Designing an antibody Fv against a Chlorobiales antibiotic biosynthesis monooxygenase

The site on this antibiotic biosynthesis monooxygenase from Chlorobiales mixes nonpolar and charged side chains across helices, a short loop and a strand. An antibody has to cover the greasy portions while leaving nearby polar groups with partners or access to water. No binding was measured; every structure and outcome here is a computed prediction.

Target sequence: MIIRLVKMSFQPQESTRFLSLYKQVHPKILSFPGCVSVELLHEVHDEHAYTTYSLWQNNDALEAYRQSDFFKATWTEVRKMLRSKTLAISYRKVEI

Starting Fv: VH: EVQLVESGAEVKKPGASVKVSCKASGYASDVNFMHWVRQAPGQRLEWMGWIVPGSGNIKYSQKFQDRVTITRDTSASTAYMELSSLRSEDTAIYYCARVEYEITFGRGSVTRPISFYWGQGTLVTVSS VL: QSALTQPASVSGSPGQSITISCTGTSSDTSIMNSISWFQQHPGKAPKLMLYDVSKRASGVSSRFSGSKSGNTASLTISGLQAEDEADYYCSSTLNNLRLVFGGGTKLTVL

Predicted structure:
């Protein structure tokens, strides 16, 4: 199980446009093999910052999604809306 | 081209459950969606939910979410819809439909279906 | 309640043109973004005729055309033939790919 966080900071005028886009792409992301779930998080202290929280069965599934034409087309649109570079990190859960 | 073959007609008593199968053959993308839609006699088509066979992700209609369970068996290329606590008003033809979607990006992105393939339908009769 | 409204029936004579309307209700402005049309003969599964408002599905006669104006989509069948007698449904895709269908229109060819 891979946890993937992608923090995005949007230009103020683009936040609504991003939310509109996310609603359109969310089910398609869920359709990728090995995609377990995808949620969108709103940062408490930054009105224009959002994080995707996604779970993938393994790293190969995540990379297949990231290399897809769908991901590349989506990211081309999202990149235009950002005010700063994204932070994207993958994690494994530590069992204690 | 995708072909969908559903299980045969069923007669059930009120309170029972029914499980309808839908086997896909032909070329189908793992990212396609399998919908379940029913049609009662003289009534409109009514959406029940979808599953993605590749990922197993599911969405249910609010109307049916307490009684419907949608599953799949990827090794058999088969999706299933189970409806529990049957009533006479559940008498209908139950269809599976496989849908491919495309997203048009730009100002006001739009998700649009570009193909629809339907199963032949499964008649479920609930007799009192 | 349905978000798409269709007339219950429409009729025409062989060779005529007819139009079936599909009107969105006031609750969702995006419902008309992408409209599909299905033909259903008695005892048969629905068949996709048009998608994305006006694009014909593979193998569908050019006698079938689609358009949209404001909050109303239209299916037009020209050169009406006896085999066109069927039920016709419009459909839209809502958030989370929920499907919604109009009430259907029975086309009678007299």
């Amino acid at each position: 199980m891979i946890i993937r966080l992608v923090k995005m900071s949007f230009q103020p005028q683009e936040s609504t446009r991003f939310l509109s886009l996310y609603k359109q792409v969310h089910p398609k992301i869920l359709s990728f093999p090995g995609c377990v779930s995808v949620e969108l998080l709103h940062e408490v202290h930054d009105e224009h910052a959002y994080t995707t929280y996604s779970l993938w069965q393994n790293n190969d599934a995540l990379e297949a999604y990231r290399q897809s034409d769908f991901f590349k087309a989506t990211w081309t649109e999202v990149r235009k809306m950002l005010r700063s570079k994204t932070l994207a990190i993958s994690y494994r859960k530590v069992e204690i | 081209e995708v072909q969908l073959v559903e299980s045969g007609a069923e007669v059930k008593k009120p309170g029972a459950s029914v499980k309808v199968s839908c086997k896909a053959s032909g070329y189908a993308s793992d990212v396609n969606f399998m919908h379940w839609v029913r049609q009662a006699p003289g009534q409109r088509l009514e959406w029940m939910g979808w599953i993605v066979p590749g990922s197993g992700n599911i969405k249910y209609s609010q109307k049916f979410q307490d009684r419907v369970t949608i599953t799949r068996d990827t090794s058999a290329s088969t999706a299933y819809m189970e409806l529990s606590s049957l009533r006479s008003e559940d008498t209908a033809i139950y269809y599976c439909a496989r849908v491919e979607y495309e997203i048009t990006f730009g100002r006001g992105s739009v998700t649009r279906p570009i193909s629809f393939y339907w199963g032949q339908g499964t008649l479920v009769t609930v007799s009192s | 309640q349905s978000a798409l409204t269709q007339p219950a029936s429409v009729s025409g004579s062989p060779g005529q043109s007819i139009t079936i309307s599909c009107t969105g209700t006031s609750s969702d402005t995006s419902i008309m973004n992408s409209i599909s049309w299905f033909q259903q003969h008695p005892g048969k599964a629905p068949k996709l005729m048009l998608y994305d408002v006006s694009k014909r599905a593979s193998g569908v006669s050019s006698r079938f055309s689609g358009s949209k104006s404001g909050n109303t989509a239209s299916l037009t069948i020209s050169g009406l033939q006896a085999e066109d007698e069927a039920d016709y449904y419009c459909s839209s895709t809502l958030n989370n790919l929920r499907l919604v269908f109009g009430g259907g229109t029975k086309l009678t060819v007299l």

Numbering runs sequentially along each chain. Binder residues are labelled VH or VL, and unlabelled residues belong to the target. Each round is compared with the parent, the best design up to that point.

In round 1, the VH Phe116→Tyr/VL Asn95→Glu pair is predicted to boost affinity, and the variant becomes the parent. VL Asn95 has no stable contact, whereas VL Glu95 forms a salt bridge with Lys23. Neither ring at VH 116 engages the target, and VH Asp30 slips off Pro33. The new charge pair is a plausible source of the gain, though the substitutions are not tested separately.

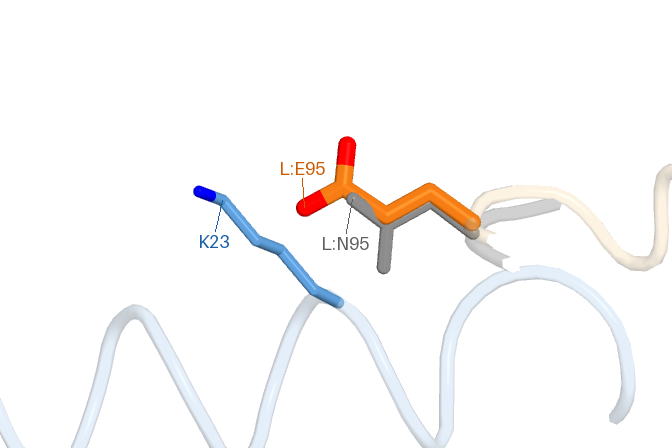
VL Asn95→Glu beside Lys23, with the old side chain gray, the new one orange and the target blue. Each close-up shows one of several predicted models, with close polar atoms joined by dashes; a bond that most other predictions lack is treated as absent in the text.

Round 2 brings VH Val110→Ser/VL Asn96→Val. All told, this variant is expected to bind much more weakly, and it is dropped. VH 110 only grazes Gln24 either way. VL Asn96 brushes His26 and Pro27, while valine brushes Pro27 alone. VH Val31 gains packing on Ser31 and VH Phe105 leaves Val25. Such small changes do not explain so large a loss.

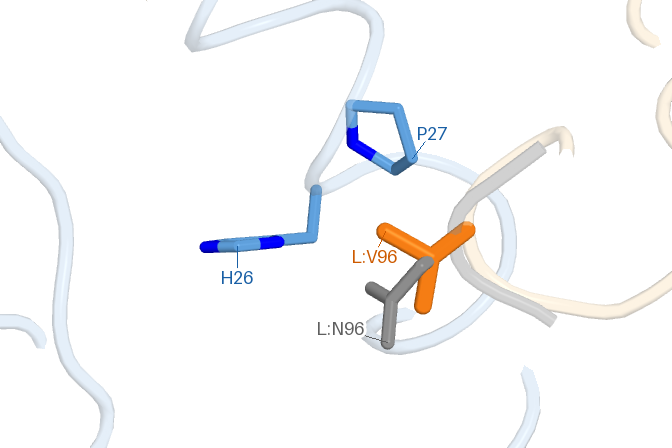
VL Asn96→Val with His26 and Pro27.

For round 3, VH Phe33→His/VH Asn57→Tyr, predicted affinity falls far below the parent's. In the parent, VH Phe33 rests on Pro27 and Ser31, and VH Asn57 hydrogen-bonds to the backbone of Leu30 and Cys35. The variant cannot be placed reliably on the target and is set aside. Histidine may be too polar for the first job, or tyrosine too bulky for the second.

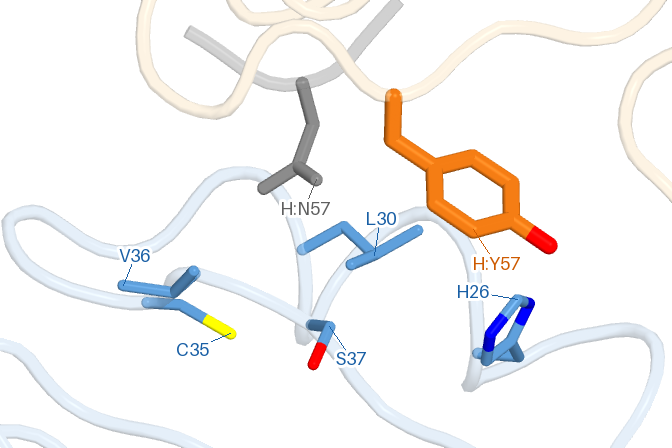
VH Asn57→Tyr with His26, Leu30, Cys35, Val36 and Ser37.

When VH Arg107→Ser/VL Ile31→Leu is introduced in round 4, the modelled complex is about as tight as before, so the parent stays. Neither position holds a steady contact before or after. VH Phe105 again leaves Val25, which suggests that this contact is dispensable.

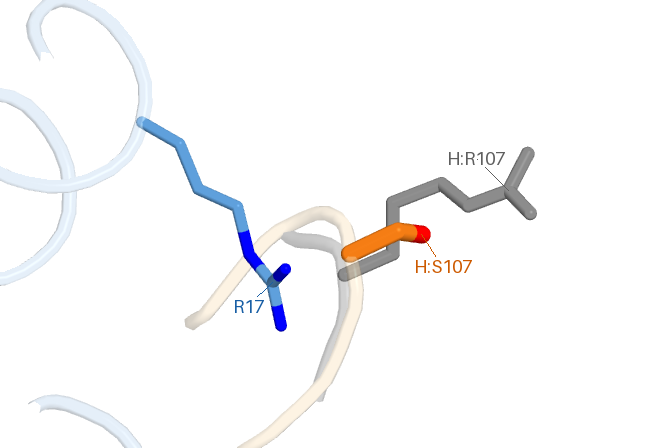
VH Arg107→Ser with Arg17.

In the round 5 variant, VH Ile103→Leu/VH Thr111→Ser, predicted recognition is far poorer, and the pair is discarded. The parent's VH Ile103 lies against Val25, Lys28 and Phe70, while VH Thr111 hydrogen-bonds with Gln24. No dependable binding geometry emerges for the variant. Both substitutions look conservative, but each removes a β-branch that may help shape CDR-H3.

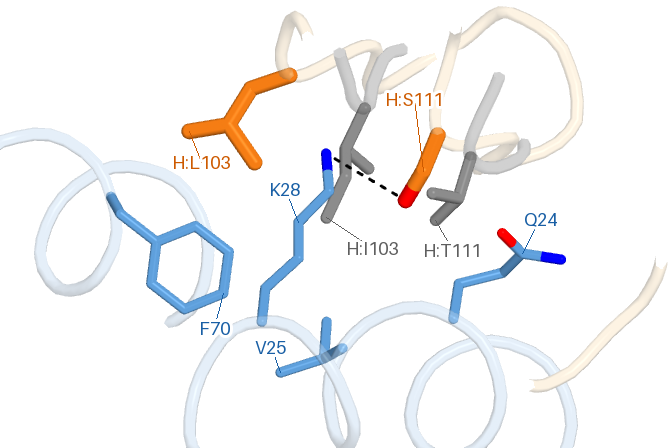
VH Ile103→Leu/VH Thr111→Ser with Gln24, Val25, Lys28 and Phe70.

Round 6 tests VH Phe105→Ile/VH Gly106→Tyr, which makes the Fv bind much worse in the model and is not kept. VH Phe105 spans Leu21, Val25, Ala73, Thr74 and Glu77. Isoleucine keeps the last three and reaches Phe70 but gives up the first two, and VH Ile103 also loses Val25. VH Tyr106 merely skims Glu77, where glycine skimmed Arg17 as well. A broad ring may cover these helices better, and replacing glycine may strain the loop.

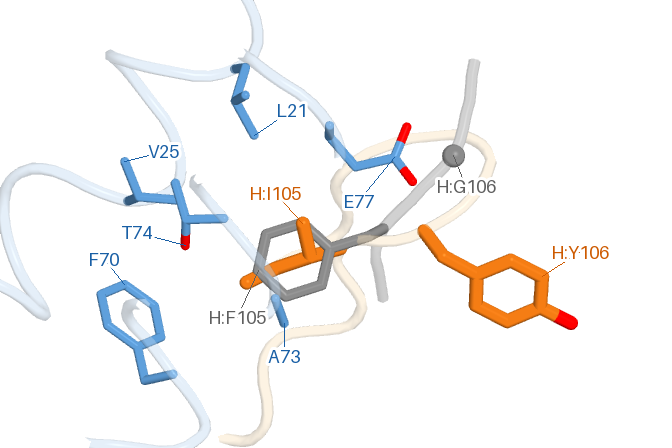
VH Phe105→Ile/VH Gly106→Tyr with Leu21, Val25, Phe70, Ala73, Thr74 and Glu77.

In round 7, VH Ser109→Phe/VH Thr111→Ile severely compromises predicted affinity, leaving the parent in place. VH Ser109 lightly touches Leu21 and Gln24, and VH Thr111 bonds to Gln24. The variant's position on the target is uncertain. Isoleucine keeps the β-branch but lacks the hydroxyl, and phenylalanine may crowd the helix; either could matter.

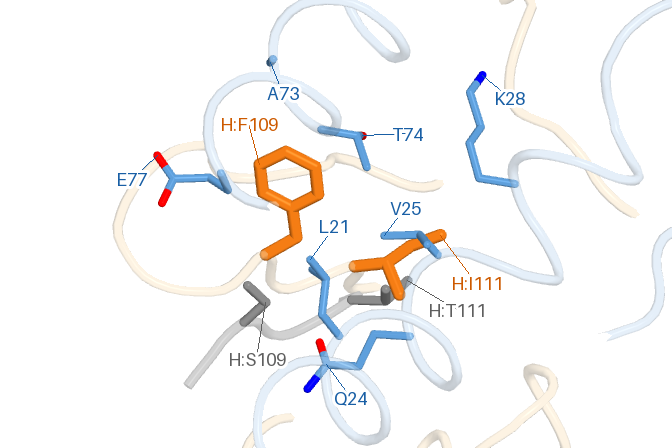
VH Ser109→Phe/VH Thr111→Ile with nearby target residues including Leu21, Gln24 and Val25.

The round 8 variant, VH Asp30→Phe/VH Phe33→Trp, is predicted overall to bind far more weakly and is dropped. VH Asp30 hardly reaches Ser31, while VH Phe33 sits on Pro27 and Ser31. With the larger rings, no trustworthy complex is found. Crowding around CDR-H1 is one possible reason.

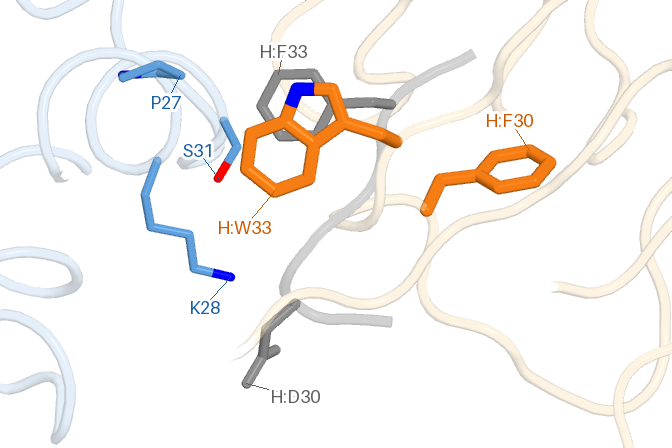
VH Asp30→Phe/VH Phe33→Trp with Pro27, Lys28 and Ser31.

For round 9, VH Arg107→Ser/VL Glu95→Pro, computed affinity declines, and the parent stands. VH Ser107 just brushes Arg17, VH Phe105 leaves Val25, and VL Pro95 forfeits the salt bridge to Lys23. Because the serine was tolerated in round 4, proline is the likelier cause, through the lost charge or a constrained CDR-L3 backbone.

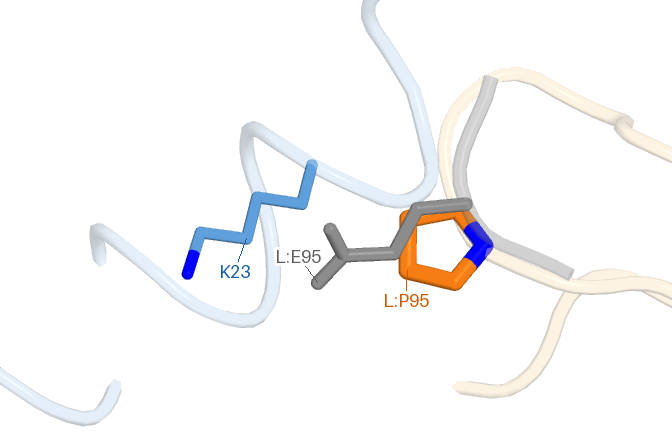
VL Glu95→Pro with Lys23.

When round 10 introduces VH Glu102→Asp/VH Tyr116→Phe, the predicted complex is tighter, giving a new parent with VH 116 back at its starting residue. Neither position contacts the target steadily before or after, yet the Fv shifts. VH Phe33 and VH Trp50 now pack on Leu30, and VH Val31 on Pro27. VH Ser55 and VH Asn57 each give up an interaction with Leu30, and VH Ile103 leaves Val25. The effect seems indirect, perhaps through the shape of CDR-H3.

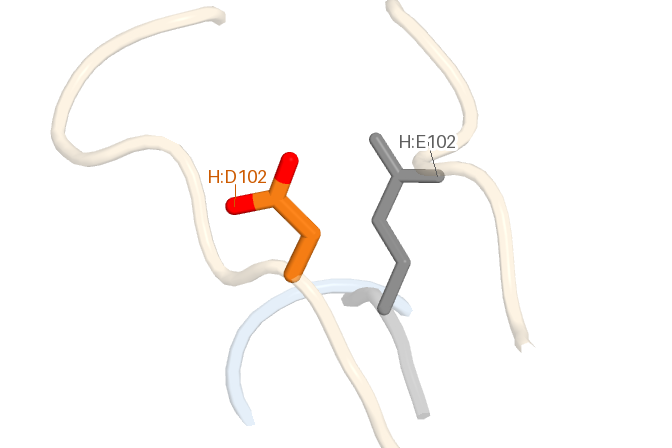
VH Glu102→Asp, with the old binder laid onto the new pose and no target residue close enough to draw.

In the round 11 variant, VH Arg112→Lys/VL Leu97→Met, modelled recognition is essentially intact, and the parent is retained. Lysine loses VH Arg112's hydrogen bond to the Lys23 backbone and its packing on Gln24. VL Met97 keeps leucine's contacts with Pro27 and Leu30, though not His26. VH Phe33 also leaves Ser31, and VH Val110 loses a backbone bond to Gln24. Evidently not every visible contact counts for much.

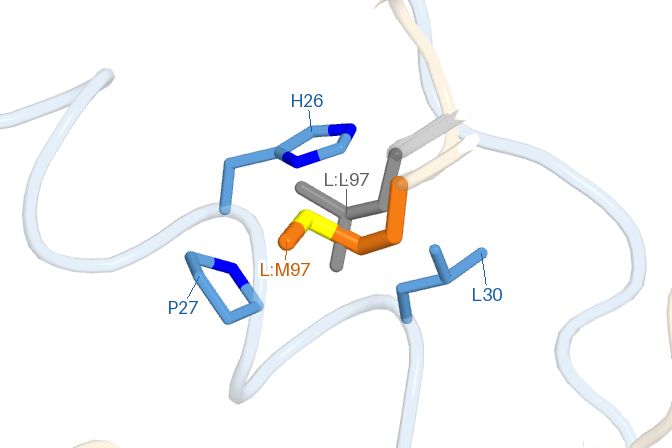
VL Leu97→Met with His26, Pro27 and Leu30.

Round 12 applies VH Phe105→Ile/VL Glu95→Met, which is expected to make binding much worse and is rejected. The Fv shifts, and VH 105 trades Phe70 for Leu21 and Glu77 while keeping Ala73 and Thr74. VL Glu95, which in this parent lies against Glu39, gives way to a methionine on Lys23. VH Asp30 gains a salt bridge to Lys28, VH Ser55 rearranges, and VH Phe33 leaves Ser31. Two large predicted losses now share VH Ile105, implicating it without isolating it.

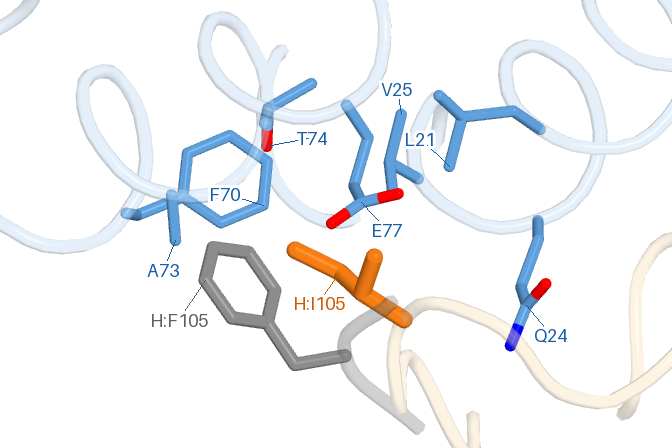
VH Phe105→Ile with target residues including Leu21, Phe70, Ala73, Thr74 and Glu77.

In round 13, VH Pro113→Glu/VL Glu95→Gln raises predicted affinity, and this variant becomes the parent. VH 113 makes no steady contact in either form. VL Gln95 stays against Glu39, adds packing on Leu40 and hydrogen-bonds to the Leu40 backbone. The amide plausibly removes repulsion between carboxylates while supplying a donor. VH Ile103 regains Val25, VH Arg112 bonds to Gln24, and VH Val110 swaps its bond to Gln24 for packing, so changes in CDR-H3 may contribute too.

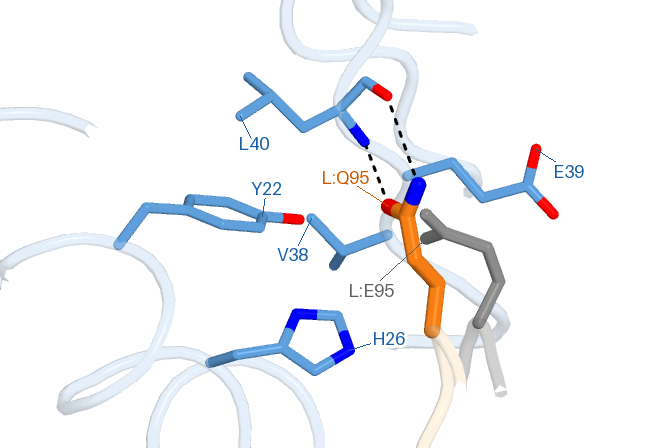
VL Glu95→Gln with Tyr22, His26, Val38, Glu39 and Leu40.

Round 14 gives VH Asn57→Thr/VL Leu97→Pro. On balance it is computed to bind far more weakly, and it is discarded. The parent's VH Asn57 bonds to the backbone of Leu30, Phe32, Gly34 and Cys35, and VL Leu97 covers His26, Pro27 and Leu30. The model cannot settle on a placement for the variant. Threonine probably cannot reproduce the amide's network, and proline may distort CDR-L3.

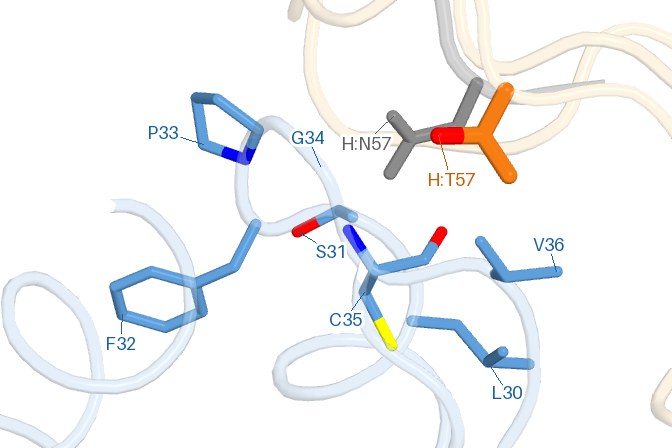
VH Asn57→Thr, with the variant laid onto the earlier pose beside the target stretch from Leu30 to Val36.

For round 15, VH Asp30→Glu/VL Leu97→Tyr, predicted affinity drops steeply, and the parent is kept. VH Glu30 only grazes Ser31, where aspartate had no stable contact. VL Tyr97 retains leucine's packing partners and adds a hydrogen bond to His26. However, VH Trp50 leaves Leu30, VH Phe33 leaves Ser31, and VH Ser55 moves its backbone bond from Ser31 to Leu30. The larger ring may push neighbouring loops out of register.

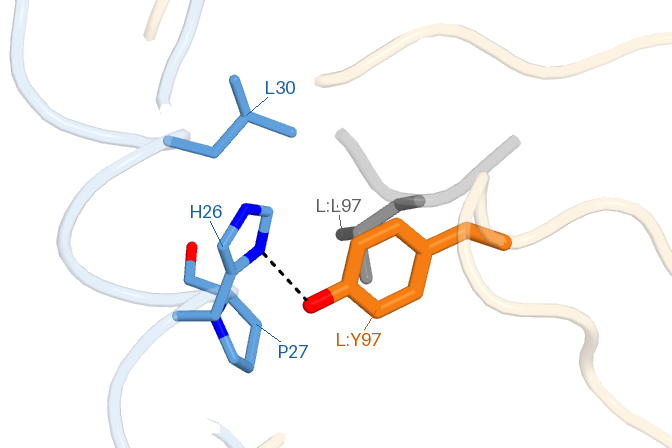
VL Leu97→Tyr with His26, Pro27 and Leu30.

The best design overall comes from round 13 and differs from the start by VH Glu102→Asp/VH Pro113→Glu/VL Asn95→Gln. It is predicted to bind far better than the starting Fv, with a confidently modelled interface.

Final Fv: VH: EVQLVESGAEVKKPGASVKVSCKASGYASDVNFMHWVRQAPGQRLEWMGWIVPGSGNIKYSQKFQDRVTITRDTSASTAYMELSSLRSEDTAIYYCARVEYDITFGRGSVTREISFYWGQGTLVTVSS VL: QSALTQPASVSGSPGQSITISCTGTSSDTSIMNSISWFQQHPGKAPKLMLYDVSKRASGVSSRFSGSKSGNTASLTISGLQAEDEADYYCSSTLQNLRLVFGGGTKLTVL

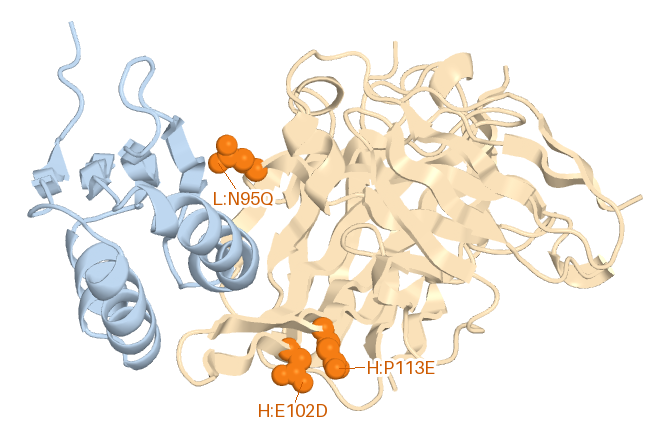
The final complex, with the target pale blue, the binder pale orange and side chains that differ from the start as orange spheres.

The predictions favor snug nonpolar cover for Pro27 and Leu30, supplied by VH Phe33, VH Trp50 and a medium-sized side chain such as VL Leu97. The helical patch around Val25, Phe70, Ala73 and Thr74 suits VH Ile103 and an aromatic VH Phe105. Target backbone calls for neutral amides: VH Asn57 at the loop, and VL Gln95 and VL Asn96 along the strand, where Glu39 argues against an acid. Lys23 accepts a carboxylate, finally from VL Asp52, and VH Asp102 and VH Glu113 accompany predicted gains without touching the target.

Since all substitutions came in pairs, the cautions are inferences. The predictions disfavor replacing VH Phe33, VH Asn57, VH Phe105 or VH Thr111, putting proline at VL 95 or VL 97, and adding bulky rings to the contact loops, even where one gains a hydrogen bond.